# Fitting an antibody Fv to a Methylovulum integrase

The surface this antibody covers on a Methylovulum integrase is mostly helical. It takes in the N-terminus, a stretch of leucines and aromatic rings, and neighbouring loops, with charged side chains scattered among them. Every structure and outcome here comes from computational prediction, and none is measured.

Target sequence: MSILADEIRRLAHRYVRKGGKAHRRKQVQKLLLFVAWVETQEPVGHPARLGKRHVIGFWRAHDGLSDKTRYGYWLALCVLWGWLDKPGKPPRPFLRG

Starting antibody: VH: QVQLQESGAEVMKPGASVKISCKATGYDDIFLSAEWVKQRPGHGLEWIGEIWEALRKAYYNEKFKGKATFTADTSSNTAYMQLSSLTSEDSAVYYCARWYGSGSYWGQGTTLTVSS VL: DIELTQSPATLSVTPGDSVSLSCRASQSNSKMFHWYQQKSHESPRLLIKYISTLESGIPSRFSGSGSGTDFTLSINSVETEDFGMYFCQQRYKNTVTFGGGTKLEIK

Computed backbone of the complex, before any changes:
């Protein structure tokens, strides 16, 4: 169950309607999984409260994912950072496959 | 419309193992996790645990570690729970529940009877 | 582990009555606190999520409140379709716990 997932879908609605729709939908799916997982760890009432520590926690909890898969999540998180007007980029995964 | 279909009722002998399935249909977006819940007659609901298929991560209630094992087949959108070393205490209805958007959907339940 | 204690175990009422069901957590941990309804021979159904937010399609006569360790489900003017079992649920540190349930039955 994820309140954040609904907000992510709202932020993403125009993004998935442009160009590479299949690719963009897959990126949004990664964001939905990310925010839903973060919500199981602690209350986060709105996507704007997502931060570096949530991303770092996600990398640490999912060290069983491949380097390629984690990079795909990181690219999706970069899109989210843009939607939220956050400075810089999200923390990169510590990939040593 | 989202539907979760569990495998049919099972009658098993003590010491055996059983694998219960939960197939999701009627969705147009990604499911986030699959949860499993036990309900014995005269008892409440017990959370067994959950699996996040896409993240290859499972979380178990400590009480069920060693008893339950979760797997999933993403190609058929089916989650599985295996119960091992069955005893009469394992006789119950087992529900799967899956997340879709902000909502939670439940299977119809699988009745397991373990008898000598 | 968190324990959830629901009271009363059984609540006998007449349609039209207003009622409150109590759930007490052994620890004050998170706002991931939810209420489920289970009618006879049916699967559980989510009623209220995050303490007080109604799930889509749930009648407005249902409401949730609470903070810390004490949580309440209220039903304003009980209808005949409302009889059944009610469970609270809380998530904490990768573990989900259900309360023991309250049976709402016709008087």
């Amino acid at each position: 169950m994820s309140i954040l997932a609904d907000e992510i879908r709202r932020l993403a609605h125009r993004y998935v309607r442009k160009g590479g729709k299949a690719h963009r939908r897959k990126q949004v799916q990664k964001l939905l999984l990310f925010v839903a997982w973060v919500e199981t760890q602690e209350p986060v009432g709105h996507p704007a409260r997502l931060g570096k520590r949530h991303v770092i926690g996600f990398w640490r909890a999912h060290d069983g994912l491949s380097d390629k898969t984690r990079y795909g999540y990181w690219l999706a998180l970069c899109v989210l950072w843009g939607w939220l007007d956050k400075p810089g980029k999200p923390p990169r995964p510590f990939l040593r496959g | 419309q989202v539907q979760l279909q569990e495998s049919g009722a099972e009658v098993m002998k003590p010491g055996a193992s059983v694998k219960i399935s939960c197939k999701a249909t009627g969705y147009d977006d990604i499911f986030l996790s699959a949860e499993w819940v036990k309900q014995r007659p005269g008892h409440g609901l017990e959370w067994i645990g959950e699996i996040w298929e896409a993240l290859r991560k499972a979380y178990y209630n400590e009480k069920f570690k060693g008893k339950a094992t979760f797997t999933a087949d993403t190609s058929s959108n089916t989650a599985y729970m295996q119960l091992s070393s069955l005893t009469s205490e394992d006789s119950a209805v087992y529900y799967c529940a899956r997340w879709y958007g902000s909502g939670s959907y439940w299977g119809q339940g699988t009745t397991l009877t373990v008898s000598s | 582990d968190i324990e959830l204690t629901q009271s009363p175990a059984t609540l006998s009422v007449t349609p039209g009555d207003s009622v409150s069901l109590s759930c007490r957590a052994s620890q004050s941990n998170s706002k991931m606190f939810h209420w489920y309804q289970q009618k006879s021979h049916e699967s559980p159904r989510l009623l209220i999520k995050y303490i007080s937010t109604l799930e889509s399609g749930i009648p407005s006569r249902f409401s949730g409140s609470g903070s810390g360790t004490d949580f309440t489900l209220s039903i304003n003017s009980v209808e005949t379709e409302d009889f059944g079992m009610y469970f609270c649920q809380q998530r904490y540190k990768n573990t989900v716990t259900f309360g023991g349930g309250t049976k709402l039955e016709i008087k």

HC and LC mark the antibody's heavy and light chains, each numbered sequentially; residues without either prefix belong to the target. Each round is compared with the parent sequence, the best design so far, which changes only when a variant beats it. Edits made together share their outcome.

## Round 1

Would a variant with HC Phe31 to Gly, HC Leu32 to Glu, HC Leu55 to Phe and LC His34 to Pro improve on the parent sequence?

No, a large predicted setback. HC Phe55 keeps the leucine's aromatic neighbours, Trp37, Phe58, His62 and Tyr73. However, HC Glu32 loses Leu32 and Leu33, plausibly because a charge suits them poorly, and LC Pro34 loses Met1.

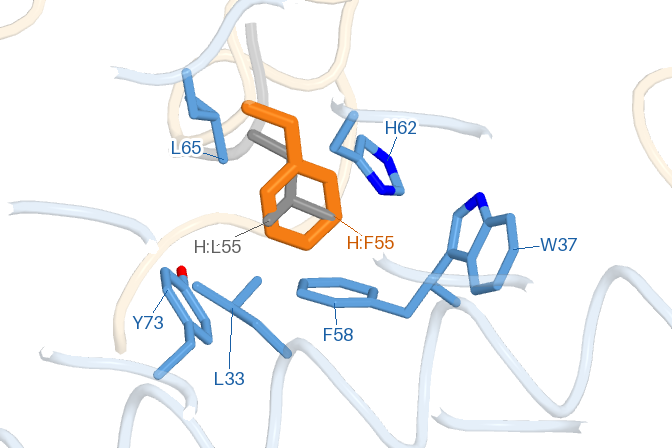
HC Leu55 to Phe near target Trp37, Phe58, His62 and Tyr73, with the old side chain gray, the new one orange and target residues blue. These views use one predicted model apiece and draw its polar contacts as dashes; a bond that most other predictions lack is treated as absent in the text.

## Round 2

How do HC Ala54 to Asn and LC Lys31 to Tyr affect binding?

Predicted binding improves, and both edits are carried forward. In CDR-L1, the lysine has no stable partner, whereas the tyrosine lies against Glu39 and Pro43. Aromatic rings pack well on proline, which may explain the gain. HC Asn54 touches Leu33, as alanine does.

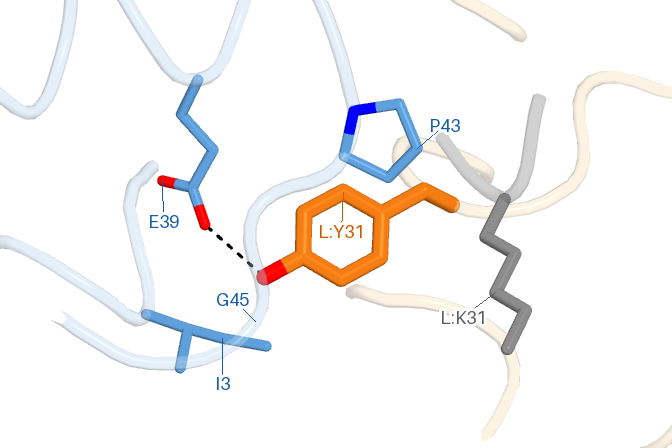
LC Lys31 to Tyr near target Glu39 and Pro43.

## Round 3

Do HC Asp29 to Glu, HC Ile30 to Asn, HC Gly101 to Val and HC Ser104 to Val raise binding?

They do, in the prediction, and all are kept. In CDR-H3, HC Val101 packs against Met1, Arg9 and Leu32, probably filling space that glycine leaves empty. HC Glu29 trades a salt bridge with Arg9 for a backbone hydrogen bond to Gln29, while HC Asn30 and HC Val104 lose packing.

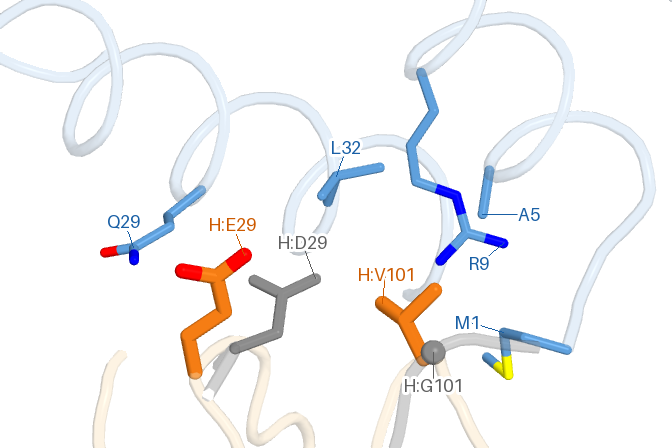
HC Gly101 to Val and HC Asp29 to Glu near target Arg9, Gln29 and Leu32.

## Round 4

Would adopting HC Asn30 to Asp, LC Asn29 to Asp, LC Tyr31 to Phe and LC Lys49 to Leu improve the design?

No, a predicted setback. HC Asp30 gains a salt bridge with Arg9, framework LC Leu49 packs on Met1, and LC Phe31 keeps Pro43. LC Asp29 stays out of contact. These contacts do not explain the decline.

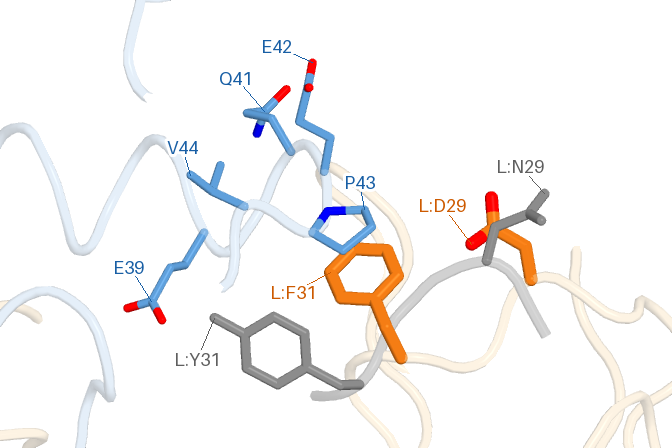
LC Tyr31 to Phe and LC Asn29 to Asp, with target Glu39 and Pro43.

## Round 5

What happens with HC Asn30 to Tyr, HC Tyr59 to Ile and HC Val101 to Tyr?

Predicted binding is impaired. Both new tyrosines pack around Arg9 and Leu32, and HC Tyr101 hydrogen-bonds to Asp6. But HC Ile59 cannot replace the tyrosine's hydrogen bond to Trp37, and HC Leu55 loses that ring too, which may outweigh the gains.

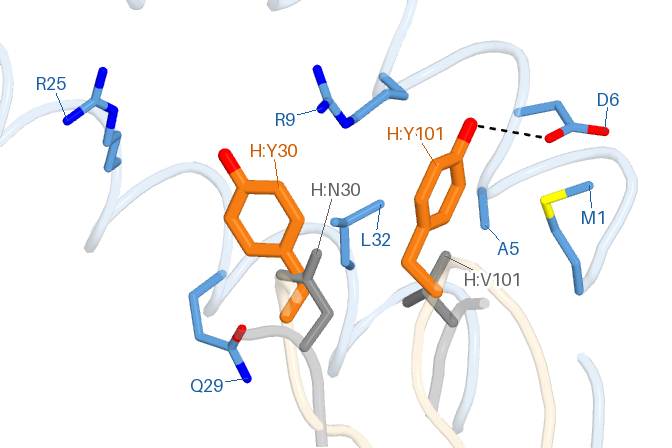
HC Val101 to Tyr and HC Asn30 to Tyr near target Asp6, Arg9 and Leu32.

## Round 6

Do HC Arg56 to Tyr and HC Tyr59 to Phe strengthen binding?

They don't; predicted binding falls sharply. Both are CDR-H2 edits. HC Tyr56 preserves the contact with Leu65, but HC Phe59 lacks the hydroxyl that bonds to Trp37, and HC Leu55 again slips off that ring. The hydroxyl is a likely factor, though the lost arginine could also matter.

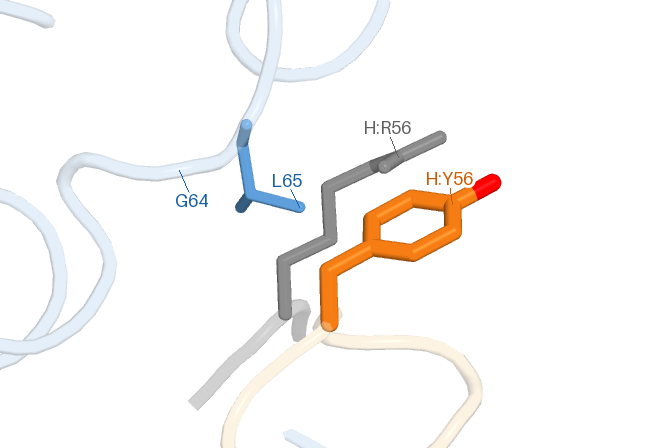
HC Arg56 to Tyr near target Gly64 and Leu65.

## Round 7

Would HC Ala34 to Ser, HC Asn54 to Ser and HC Trp99 to Val make a better antibody?

Yes, a predicted improvement, and this becomes the parent sequence. The edited residues make little or no target contact, yet new backbone hydrogen bonds join HC Tyr100 to Met1, HC Val101 to Ser2 and HC Phe31 to Gln29. Removing the bulky tryptophan may let CDR-H3 settle against the N-terminus.

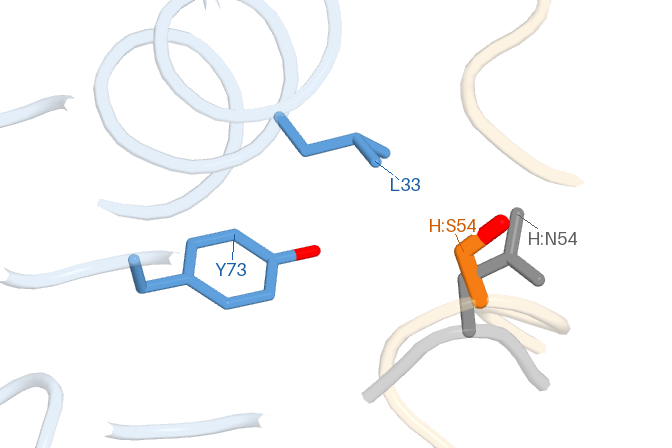
HC Asn54 to Ser near target Leu33 and Tyr73.

## Round 8

How does binding respond to HC Ser102 to Asp and LC Tyr31 to Pro?

Predicted binding is about unchanged, so the parent sequence stays. HC Asp102 gains a salt bridge with Arg9. LC Pro31 only grazes Pro43, giving up the tyrosine's packing and its hydrogen bonds to the backbone of Glu39 and Glu42. The effects may cancel, or both may be small.

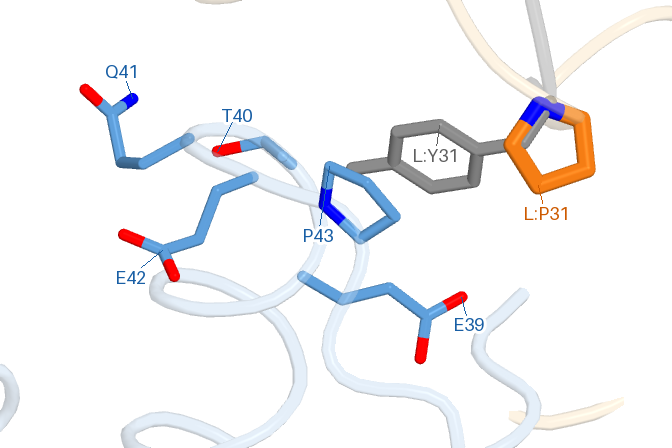
LC Tyr31 to Pro near target Glu39, Glu42 and Pro43.

## Round 9

Do HC Leu32 to Met, HC Val104 to Ala, LC Tyr31 to Glu and LC Tyr50 to Arg raise binding?

They don't; they lower it in the model. Both HC edits lose packing on Met1, which HC Val104 reaches in the current parent sequence. LC Glu31 loses its contacts, perhaps repelled by Glu39 and Glu42. In CDR-L2, LC Arg50 keeps Met1 and Ile3 but loses Glu39, despite their opposite charges.

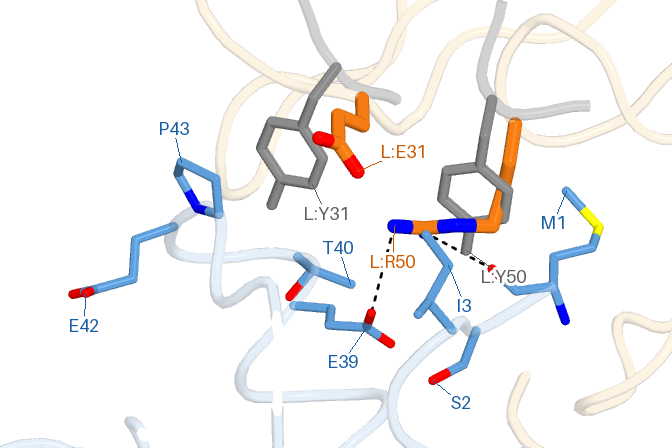
LC Tyr50 to Arg and LC Tyr31 to Glu near target Ile3, Glu39 and Glu42.

## Round 10

Would the variant with HC Asn30 to Val and HC Ser102 to Asp be a step forward?

No, a lateral change in the prediction. HC Val30 adds packing on Leu32 and HC Asp102 again pairs with Arg9, while HC Val101 loses Ala5 and Asp6. The salt bridge may be worth little once the cost of shedding water is paid.

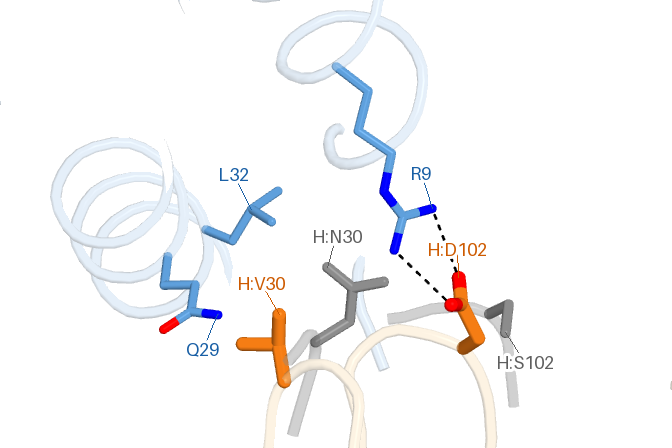
HC Asn30 to Val and HC Ser102 to Asp near target Arg9, Gln29 and Leu32.

## Round 11

What follows from HC Leu55 to Trp, HC Val99 to Ile, HC Val101 to Ile and LC Tyr31 to Phe?

Predicted binding weakens. HC Trp55 adds Leu33, Leu65 and a hydrogen bond to Tyr73, while HC Ile99 still only brushes Met1. But HC Ile101 loses the backbone bond to Ser2, and LC Phe31, without a hydroxyl, loses those to Glu39 and Glu42. Broader packing apparently does not compensate.

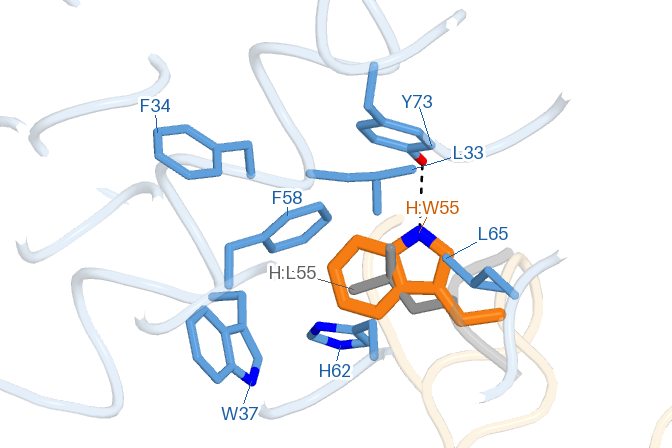
HC Leu55 to Trp near target Trp37, Leu65 and Tyr73.

## Round 12

Do LC Arg91 to Asn and LC Lys93 to Gln increase binding?

They don't; predicted binding drops. In CDR-L3, LC Gln93 keeps the backbone bond to Thr40, but the short LC Asn91 scarcely reaches that residue, where arginine packs. Removing two positive charges near Glu39 and Glu42 may also contribute.

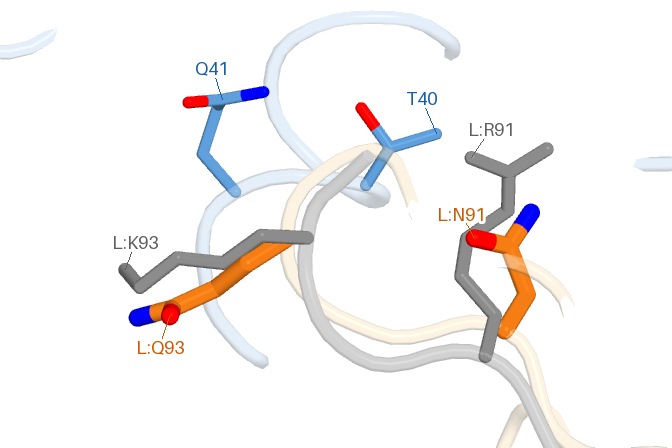
LC Lys93 to Gln and LC Arg91 to Asn near target Thr40 and Gln41.

## Round 13

Would HC Trp52 to Tyr and HC Leu55 to Thr improve on the parent sequence?

No, a large predicted setback, with no reliable binding pose. In the parent sequence, HC Trp52 covers Leu33, Ala36, Trp37 and Thr40, beside HC Leu55 in its aromatic pocket. Smaller, more polar replacements probably undermine this hydrophobic centre.

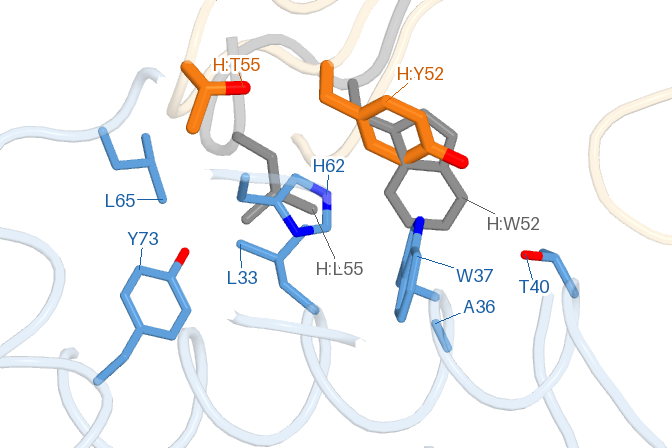
HC Trp52 to Tyr and HC Leu55 to Thr, laid onto the parent sequence's pose near target Leu33, Trp37 and Tyr73.

## Round 14

How do HC Tyr100 to Ser, HC Gly103 to Asn and LC Lys93 to Gly change binding?

Predicted binding is greatly impaired. HC Asn103 merely grazes Met1, as glycine does. Backbone bonds disappear between HC Ser100 and Met1, HC Val101 and Ser2, and LC Gly93 and Thr40. The original side chains may help hold these loops in shape.

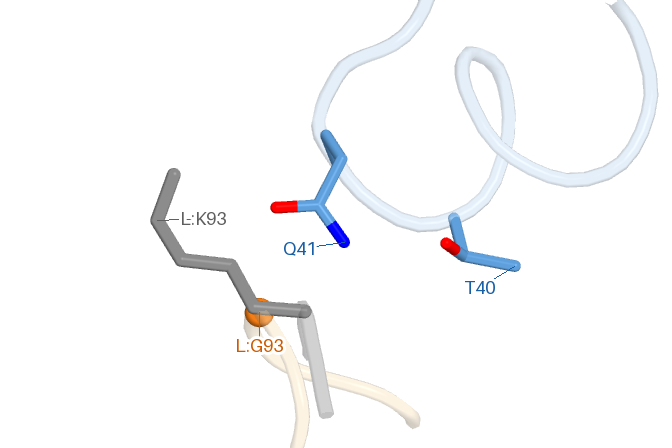
LC Lys93 to Gly near target Thr40 and Gln41.

## Round 15

Do HC Lys57 to Asn, HC Val101 to Gly, HC Val104 to Ile and LC Arg91 to Gly raise binding?

They don't; predicted binding is far lower. HC Asn57 hydrogen-bonds to His62 and HC Ile104 retains Met1. The glycines are the likelier problem: HC Gly101 keeps its bond to Ser2 but loses packing on Ala5, Asp6, Arg9 and Leu32, and LC Gly91 loses Thr40.

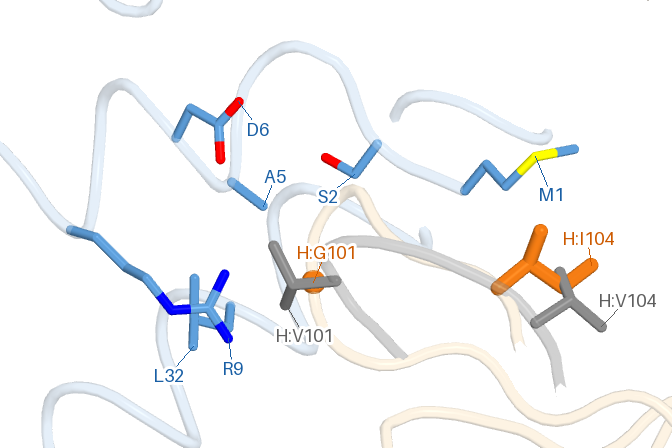
HC Val101 to Gly and HC Val104 to Ile near target Met1, Ala5, Arg9 and Leu32.

## Round 16

Would HC Leu55 to Asn, LC His34 to Leu and LC Lys49 to Ile give a better design?

No, a severe predicted setback, and the model cannot place the antibody confidently. Asparagine is near leucine in size but polar, so probably suits the aromatic pocket poorly. Both LC edits also replace residues that cradle Met1, leaving the cause uncertain.

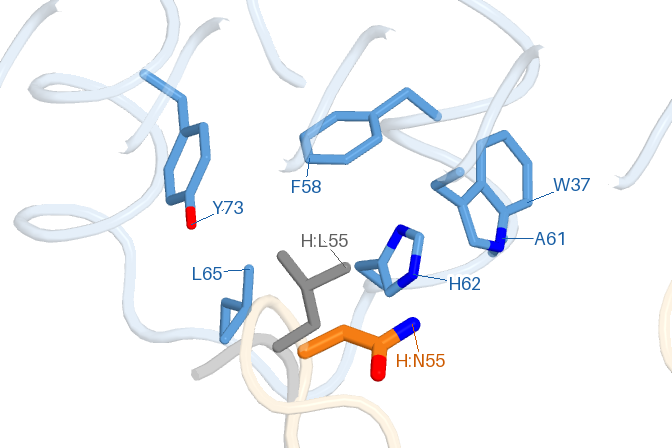
HC Leu55 to Asn, laid onto the parent sequence's pose near target Trp37, Phe58, His62 and Tyr73.

## Round 17

What do HC Ser54 to Ala, HC Tyr100 to Ile, LC Tyr50 to Lys and LC Arg91 to Gln do to binding?

Predicted binding falls steeply. HC Ala54 changes little locally. LC Lys50 gains a salt bridge with Glu39, but it and HC Ile100 both lose hydrogen bonds to Met1's backbone, and LC Gln91 hardly meets Thr40. A loosened N-terminus plausibly outweighs the new charge pair.

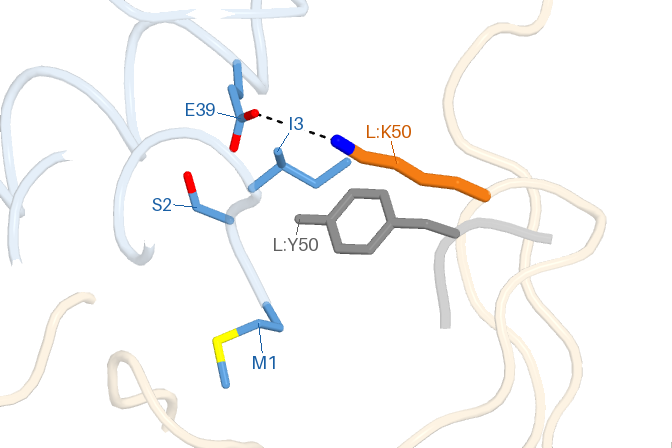
LC Tyr50 to Lys near target Met1, Ile3 and Glu39.

## Round 18

Do HC Phe31 to Glu, HC Trp52 to Arg, HC Leu55 to Glu and HC Tyr59 to Phe strengthen binding?

They don't; predicted binding is much weaker. HC Arg52 and HC Phe59 make no lasting contact, and HC Glu31 loses the bond to Gln29. HC Glu55 hydrogen-bonds to Trp37 but abandons Phe58 and Tyr73. Charges seem poor substitutes on this hydrophobic patch.

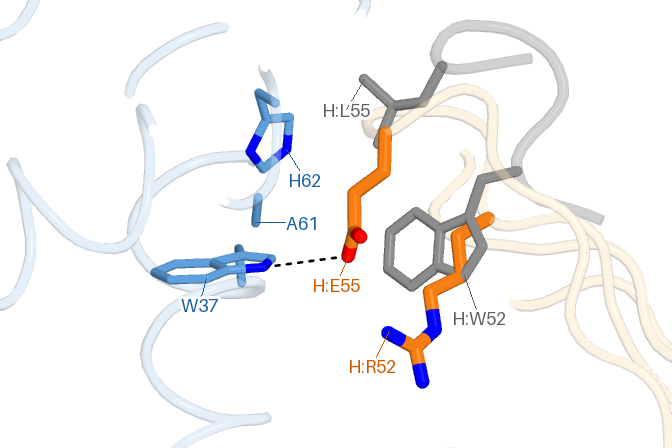
HC Leu55 to Glu and HC Trp52 to Arg near target Trp37, Ala61 and His62, with the parent sequence laid onto the new pose.

## What this target wants

The best design comes from round 7 and includes the gains of rounds 2 and 3. It is predicted to bind far better than the start, with a confidently modelled interface.

Final antibody: VH: QVQLQESGAEVMKPGASVKISCKATGYDENFLSSEWVKQRPGHGLEWIGEIWESLRKAYYNEKFKGKATFTADTSSNTAYMQLSSLTSEDSAVYYCARVYVSGVYWGQGTTLTVSS VL: DIELTQSPATLSVTPGDSVSLSCRASQSNSYMFHWYQQKSHESPRLLIKYISTLESGIPSRFSGSGSGTDFTLSINSVETEDFGMYFCQQRYKNTVTFGGGTKLEIK

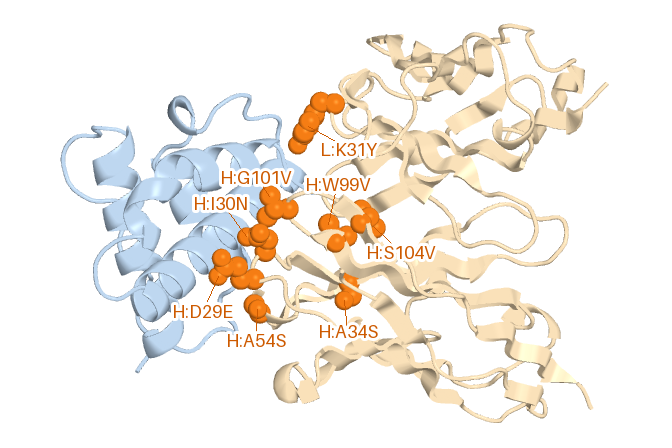
The final complex, with the target pale blue, the antibody pale orange and side chains that differ from the start as orange spheres.

The predictions favor a hydrophobic centre: HC Leu32 and HC Trp52 over Leu33 and Ala36, HC Leu55 among Trp37, Phe58, His62 and Tyr73, and the hydroxyl of HC Tyr59 bonded to Trp37.

At the N-terminus, they favor backbone hydrogen bonds from HC Tyr100 and HC Val101, whose compact side chain also packs on Ala5, Asp6, Arg9 and Leu32. LC His34 and LC Tyr50 help enclose Met1. From Glu39 to Pro43, they favor a long side chain such as LC Arg91 against Thr40, and the ring and hydroxyl of LC Tyr31, although proline there is tolerated alongside HC Asp102.

Because edits always come in groups, these individual preferences are inferences. The predictions argue against polar or charged replacements in the centre, glycines in place of packing side chains, and edits that disturb the N-terminal backbone bonds. Neither larger rings at HC positions 55 and 101 nor added salt bridges to Arg9 or Glu39 yield a better predicted design.